Scientist: The target is a Fic/DOC family protein from Methanomethylovorans, possibly one domain of it: MYIVTADNIKDIHDEVIANSGGSPGVLIIGTLEHISFECNRKQRAFVKAAVALHGVVTMHPFFDGNKRTGLAIAYVILRSHGYELQAEEEDIIDFLLQVACYKVDLKGVEEWFRKSTVRA
The starting binder is a nanobody, numbered sequentially along the chain shown: QVQLVETGGGLVQTGGSLRLSCKASGRGFSKYAVGWFRQAPGKERDFVAKITSRKGTTTYADSVKGRFTISRDNASNMVYLLMNNLKPEDTAVYYCAAGLGSLFGPSSTSFWNYWGQGTQVTVSS

A model of the two together, with the target as the first chain:
Amino acid sequence: MYIVTADNIKDIHDEVIANSGGSPGVLIIGTLEHISFECNRKQRAFVKAAVALHGVVTMHPFFDGNKRTGLAIAYVILRSHGYELQAEEEDIIDFLLQVACYKVDLKGVEEWFRKSTVRA
Amino acid sequence: QVQLVETGGGLVQTGGSLRLSCKASGRGFSKYAVGWFRQAPGKERDFVAKITSRKGTTTYADSVKGRFTISRDNASNMVYLLMNNLKPEDTAVYYCAAGLGSLFGPSSTSFWNYWGQGTQVTVSS
Repeated sequence: MYIVTADNIKDIHDEVIANSGGSPGVLIIGTLEHISFECNRKQRAFVKAAVALHGVVTMHPFFDGNKRTGLAIAYVILRSHGYELQAEEEDIIDFLLQVACYKVDLKGVEEWFRKSTVRA
Repeated sequence: QVQLVETGGGLVQTGGSLRLSCKASGRGFSKYAVGWFRQAPGKERDFVAKITSRKGTTTYADSVKGRFTISRDNASNMVYLLMNNLKPEDTAVYYCAAGLGSLFGPSSTSFWNYWGQGTQVTVSS
């Protein structure tokens, strides 16, 4: 079982900013701790990944890079459970925008992962 | 799952042209973006160009813009890099890669899941 920590999410965020730009920094550390706690209460891969993605994207724990970071941590969770995200970039971008605009709830994110992943 | 093999490298004179090919096999290749990277001796691996799967949207490093063209044929699982007006600084091992890495920036090798073994390009004076 993959264990999510605030430090893991921060480390992923640092990599995202270094590689794609944007302002570094944590806006709300308590939000990272909350997301990590909620992720670790879930045993199923798609639910755990959905909590991470939805949480980071909608709760904005960082100054910048929340969508990319949310995707990155969810991808790591999925891979650690033997799944690979296999979707076209345009569909992923559209999906992240819908999550950020509160048009997709947690259940919707879980379902999207179920449809957009394959067993690695 | 996806395997990538580069071909087309070689020795070429300054101002010359080469076309690199990346042949993919395996399930799901057609959904991934494909990128070309290069690594000169003693340097870090650098982004060259990428192309998305559905729209075929291309992005180029500034150093190659206007000289290199990436193209893609999903029916044959091929991606090409046409390199024109080659310069000595283009000398490197060229790698093709596939995955979701283009979403996280061209410098991020962590999210380019599949890599070829590389093909040498040498540009002489």
All structures and binding outcomes discussed here come from a structure prediction model, not from measurement. The first step changes two CDR3 residues, Leu100 to Asp and Asn113 to Arg. How does it fare?

Colleague: Computed binding goes down sharply, so the start remains the running best. Leu100 lies against the target's Tyr75, Leu85 and Ile92, and Asn113 hydrogen-bonds to Tyr75. With both changes, neither new residue is placed reliably. An acid probably suits the nonpolar surface of Leu85 and Ile92 badly, but the pair doesn't show which change does the harm.

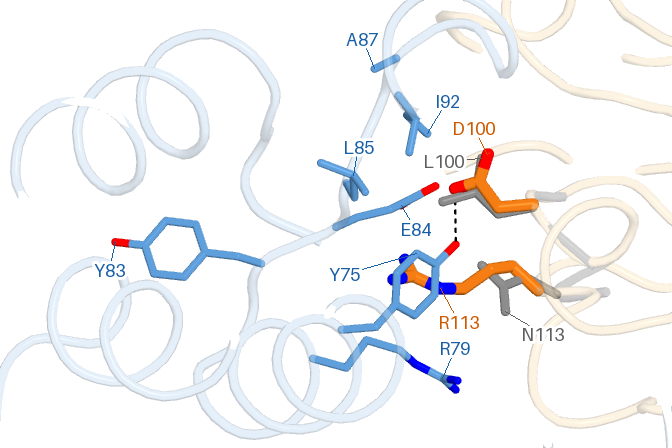
Close-up of Leu100 to Asp and Asn113 to Arg (old side chains gray, new ones orange, target residues blue), with target Tyr75, Glu84, Leu85 and Ile92. These views use one predicted model apiece and draw its polar contacts as dashes; a bond that most other predictions lack is treated as absent in the text.

Scientist: Next, position 100 again, on the starting design: Leu100 to Ile, alone.

Colleague: This one scores above the start and becomes the running best. Ile100 keeps the contacts with the target's Tyr75, Leu85 and Ile92, while the binder's Tyr32 loses a hydrogen bond to Glu84. The contact list doesn't explain the gain; it shows only that a branched nonpolar side chain still fits here.

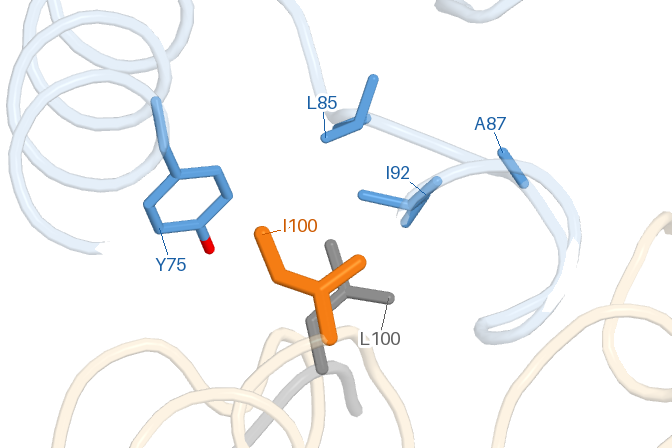
Close-up of Leu100 to Ile, with target Tyr75, Leu85, Ala87 and Ile92.

Scientist: On that design, Tyr32 in CDR1 becomes Gly and Leu103 in CDR3 becomes Met. What happens?

Colleague: The pair underperforms in silico, and the running best stands. Tyr32 touches the target's Gln86 and its side chain hydrogen-bonds to the backbone of Leu85; Gly32 has no side chain to do either. Met103 still reaches Glu89, Ile92 and Ile93, and adds Leu71. The loss at 32 is the likelier cause, though the two changes aren't separated.

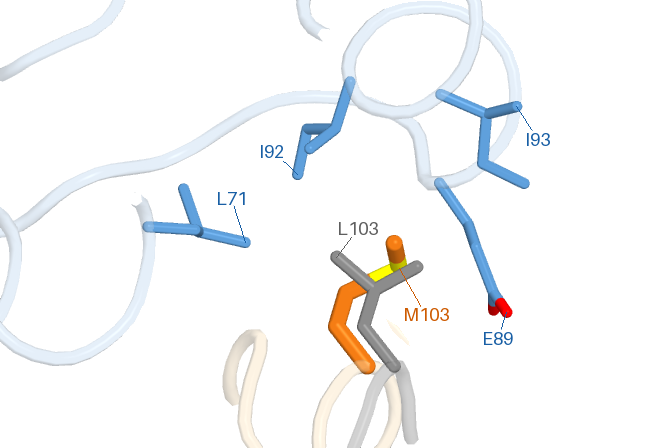
Close-up of Leu103 to Met, with target Leu71, Glu89, Ile92 and Ile93.

Scientist: Then a single CDR3 change, Phe104 to Ile.

Colleague: It scores level with the running best, so it isn't carried forward. Phe104 sits on the target's Leu71 and Ala72. Ile104 covers both as well, and its backbone gains a hydrogen bond to Ser20. Both side chains are nonpolar, which may be why the swap is neutral.

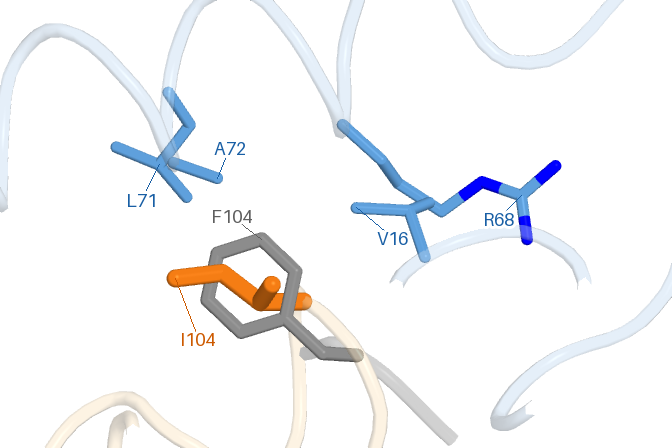
Close-up of Phe104 to Ile, with target Val16, Arg68, Leu71 and Ala72.

Scientist: The same Phe104 to Ile returns, now together with Asn113 to Arg. Does the company matter?

Colleague: It does: the modelled interface improves, and this pair becomes the running best. Ile104 again covers Leu71 and Ala72. Asn113 has hydrogen bonds to the target's Tyr75 and Glu84, and to the backbone of Leu85; Arg113 replaces them with a salt bridge to Glu84, despite lying near the like-charged Arg79. Since Ile104 alone is neutral, the gain seems to depend on Arg113, probably through its charge pairing with Glu84.

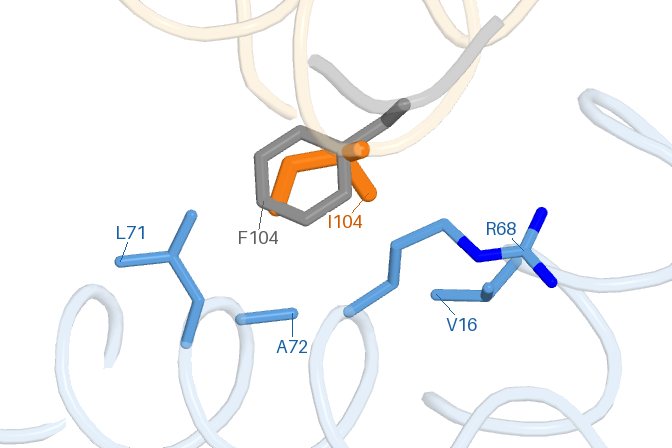
Close-up of Phe104 to Ile, with target Val16, Arg68, Leu71 and Ala72.

Scientist: Three changes follow: Lys31 to Gln in CDR1, Ser53 to Gly in CDR2, and Leu103 to Met in CDR3.

Colleague: Together they score below the running best, which is kept. Gln31 trades contacts with Gln86 and Ala87 for a hydrogen bond to Gln86 and a touch on Glu88. Position 53 only grazes Glu88 before and after. Leu103 rests on the target's Leu71, Glu89, Ile92 and Ile93, and Met103 loses all of that. The lost nonpolar contact is a plausible reason, but no single change can be blamed.

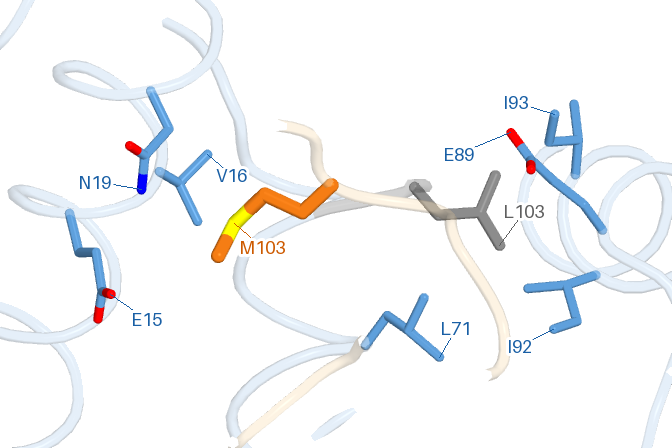
Close-up of Leu103 to Met, with target Leu71, Glu89, Ile92 and Ile93.

Scientist: Position 53 comes back alone, as Ser53 to Lys. It is close to Glu88, so does a positive charge help?

Colleague: No, computed binding goes down and the running best is unchanged. Lys53 has no more than Ser53's slight contact with Glu88 and forms no salt bridge. Nearby, the binder's Arg54 gives up its salt bridge with Glu90, while Lys50 gains one with Glu89. Such mixed shifts don't settle the cause, but a charge near an acid isn't automatically useful.

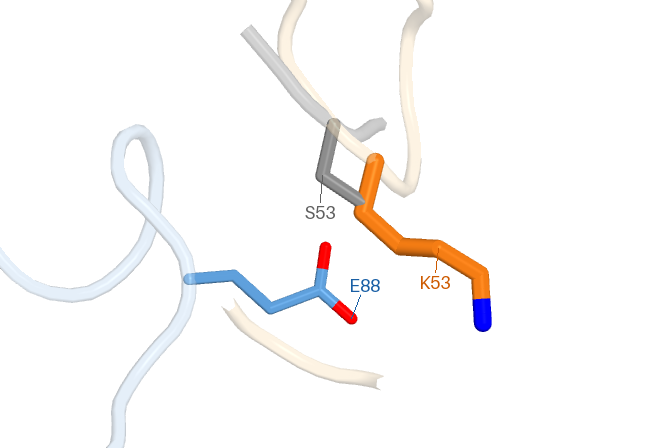
Close-up of Ser53 to Lys, with target Glu88.

Scientist: Now Arg27 to Phe in CDR1, with Leu103 to Met and Ser110 to Asn in CDR3.

Colleague: The trio underperforms in silico and is dropped. Arg27 has only a marginal contact with Gln86, and Phe27 has none. Met103 this time keeps all of Leu103's contacts, and Asn110 keeps the hydrogen bond to the target's Glu15. The contacts at the changed positions don't account for the result.

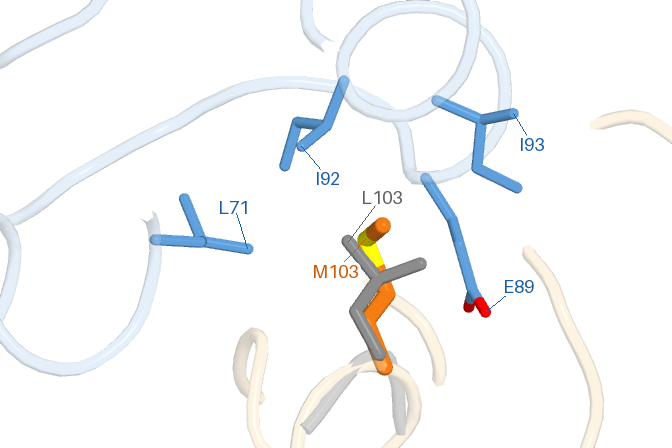
Close-up of Leu103 to Met, with target Leu71, Glu89, Ile92 and Ile93.

Scientist: And Arg54 to Tyr in CDR2, paired with Ile104 to Lys in CDR3?

Colleague: The modelled interface deteriorates badly, so the running best holds. Arg54 has salt bridges with the target's Glu90 and Asp91, and Ile104 covers Leu71 and Ala72. Neither replacement is placed reliably. The pair removes a positive charge from an acidic patch and puts one on a nonpolar patch, and either could be costly.

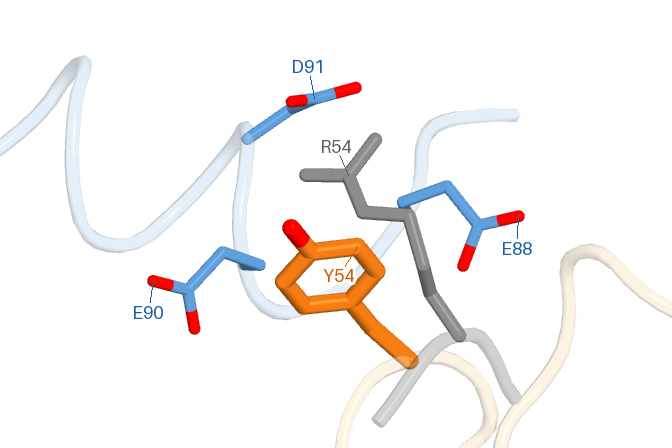
Close-up of Arg54 to Tyr, with target Glu88, Glu90 and Asp91.

Scientist: The next step joins Thr52 to Asp in CDR2 with Phe111 to Met in CDR3.

Colleague: It scores far below the running best, which stays. Thr52 rests on the target's Glu89; Asp52 brings a negative charge close to Glu90. Met111 keeps Phe111's contacts with Ala72 and Tyr75 and adds Leu71. Repulsion at 52 is the more likely problem, though the loss of an aromatic ring at 111 isn't ruled out.

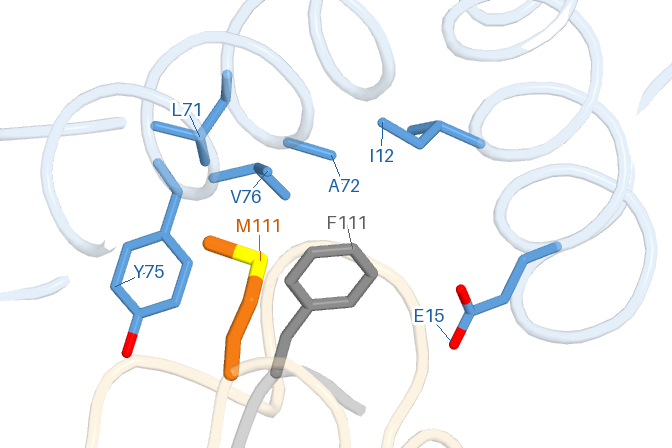
Close-up of Phe111 to Met, with target Ile12, Glu15, Leu71, Ala72, Tyr75 and Val76.

Scientist: Ser30 to Phe, a lone change in CDR1?

Colleague: Computed binding holds steady, and the running best is retained. Ser30 makes only slight contact with the target's Glu88, and so does Phe30. A position this peripheral probably has little influence.

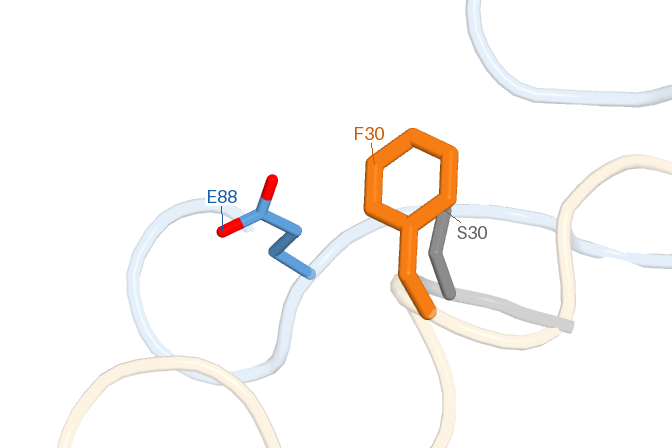
Close-up of Ser30 to Phe, with target Glu88.

Scientist: Three at once again: Lys31 to Arg, Lys55 to Ala in CDR2, and Ser107 to Gly in CDR3.

Colleague: The result is on a par with the running best, so nothing is carried forward. Arg31 keeps the contacts with Gln86 and Ala87, adds Glu88, and hydrogen-bonds to the backbone of Gln86. Ala55 keeps both the contact with Glu90 and the hydrogen bond to it, which comes from the binder's backbone and so doesn't need the lysine side chain. Gly107 loses most of Ser107's contact with Asn19. Gains and losses may offset each other.

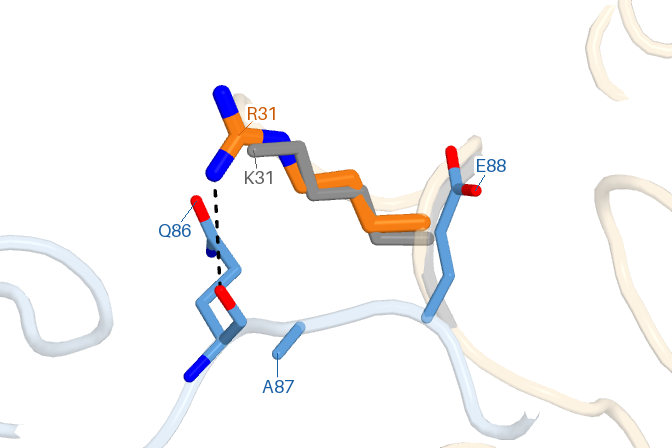
Close-up of Lys31 to Arg, with target Gln86, Ala87 and Glu88.

Scientist: Then Lys55 to Arg, Ile100 to Tyr and Leu103 to Ile.

Colleague: Computed binding drops heavily, and the running best remains. Arg55 keeps Lys55's contacts with Glu90. Tyr100 gives up Tyr75 but gains Ala87, Ile92 and hydrogen bonds to the backbone of Leu85 and Ala87. Ile103 loses only Ile93. By contact count Tyr100 looks good, so the contacts don't explain the fall; its bulk may strain the fit.

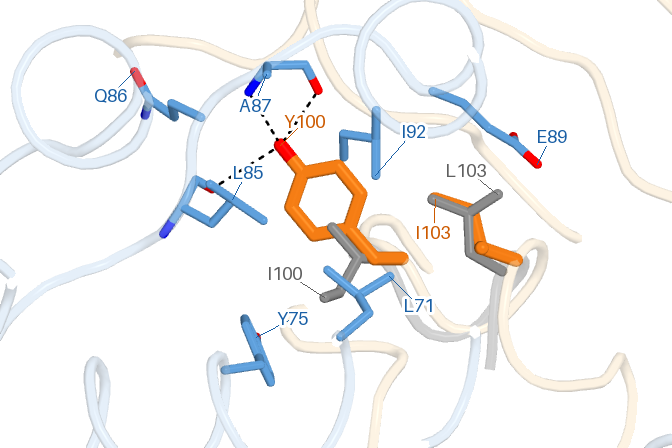
Close-up of Ile100 to Tyr and Leu103 to Ile, with target Leu71, Tyr75, Leu85, Ala87, Glu89 and Ile92.

Scientist: Lys31 to Asn, Ser108 to Pro and Arg113 to Asp come next, the last two in CDR3.

Colleague: This set falls far short of the running best and is discarded. Asn31 keeps Gln86 but not Ala87. Pro108 loses Ser108's hydrogen bonds to the target's Glu15 and Asn19. Asp113 swaps the salt bridge with Glu84 for one with Arg79. The lost polar contacts at 108 may weigh heavily, but the three changes are entangled.

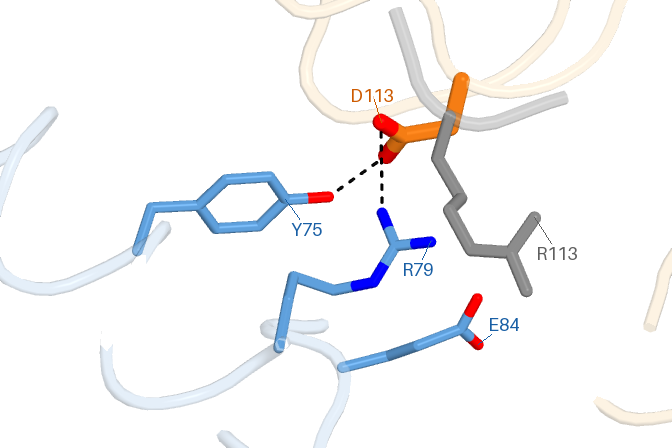
Close-up of Arg113 to Asp, with target Tyr75, Arg79 and Glu84.

Scientist: Lys31 to Asn is then made by itself. What does it do?

Colleague: It scores below the running best, though without the collapse of the previous set, so Asn31 alone doesn't account for that. Asn31 still touches Gln86 and Ala87. Losing a positive charge near the acidic Glu88 may be what hurts.

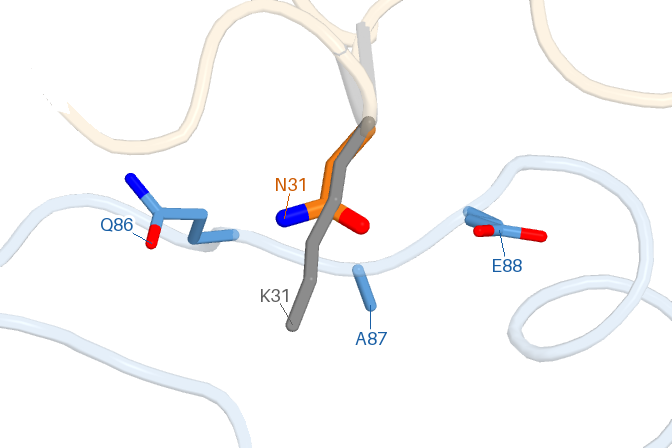
Close-up of Lys31 to Asn, with target Gln86, Ala87 and Glu88.

Scientist: Another trio: Arg54 to Lys, Phe111 to Trp and Tyr114 to Trp, the last in CDR3.

Colleague: It outperforms the running best in silico and replaces it. Lys54 keeps the salt bridge with Asp91 but not the one with Glu90, and its backbone hydrogen-bonds to Glu88. Trp111 extends Phe111's contacts with Ala72 and Tyr75 to Ile12, Glu15 and Val76, and hydrogen-bonds to Glu15. Trp114 settles on Glu84, which Tyr114 hardly meets. The larger aromatic surface is a likely contributor, but the credit belongs to the trio.

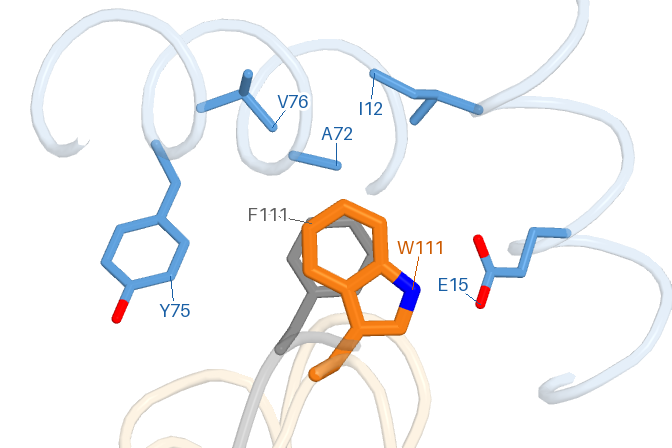
Close-up of Phe111 to Trp, with target Ile12, Glu15, Ala72, Tyr75 and Val76.

Scientist: So which design ends up best overall?

Colleague: That last one, which scores far above the start. It carries Arg54 to Lys, Leu100 to Ile, Phe104 to Ile, Phe111 to Trp, Asn113 to Arg and Tyr114 to Trp: QVQLVETGGGLVQTGGSLRLSCKASGRGFSKYAVGWFRQAPGKERDFVAKITSKKGTTTYADSVKGRFTISRDNASNMVYLLMNNLKPEDTAVYYCAAGIGSLIGPSSTSWWRWWGQGTQVTVSS

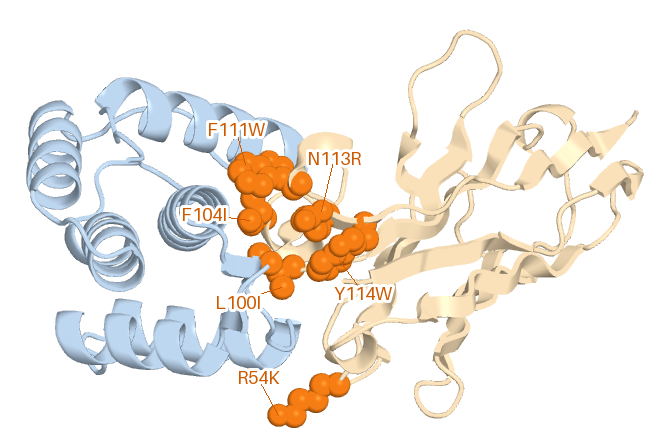
The whole final complex, target pale blue and binder pale orange, with the side chains that differ from the start as orange spheres.

Scientist: What does this target want from a binder?

Colleague: The predictions favor nonpolar CDR3 side chains over the target's helices: Ile at 100, Leu at 103, and Ile or Phe at 104. Asp or Tyr at 100, Met or Ile at 103 and Lys at 104 appear only in losing combinations, so they are suspects rather than proven faults. At 111 a broad aromatic looks best, with Trp at 114 sharing that credit.

Around Glu88 to Asp91, they favor positive charge at 54, as Arg or Lys, and at 31, where Asn alone lowers the score and Arg is tolerated in company. Placement matters, since Lys at 53 hurts. Asp at 52 is best avoided, with the caveat that it is tried only alongside Met111. Arg at 113 suits Glu84, and Ser at 108 and 110 gives polar contact with Glu15. Positions 30 and 55 seem more forgiving, though Ala55 is tested only in a group.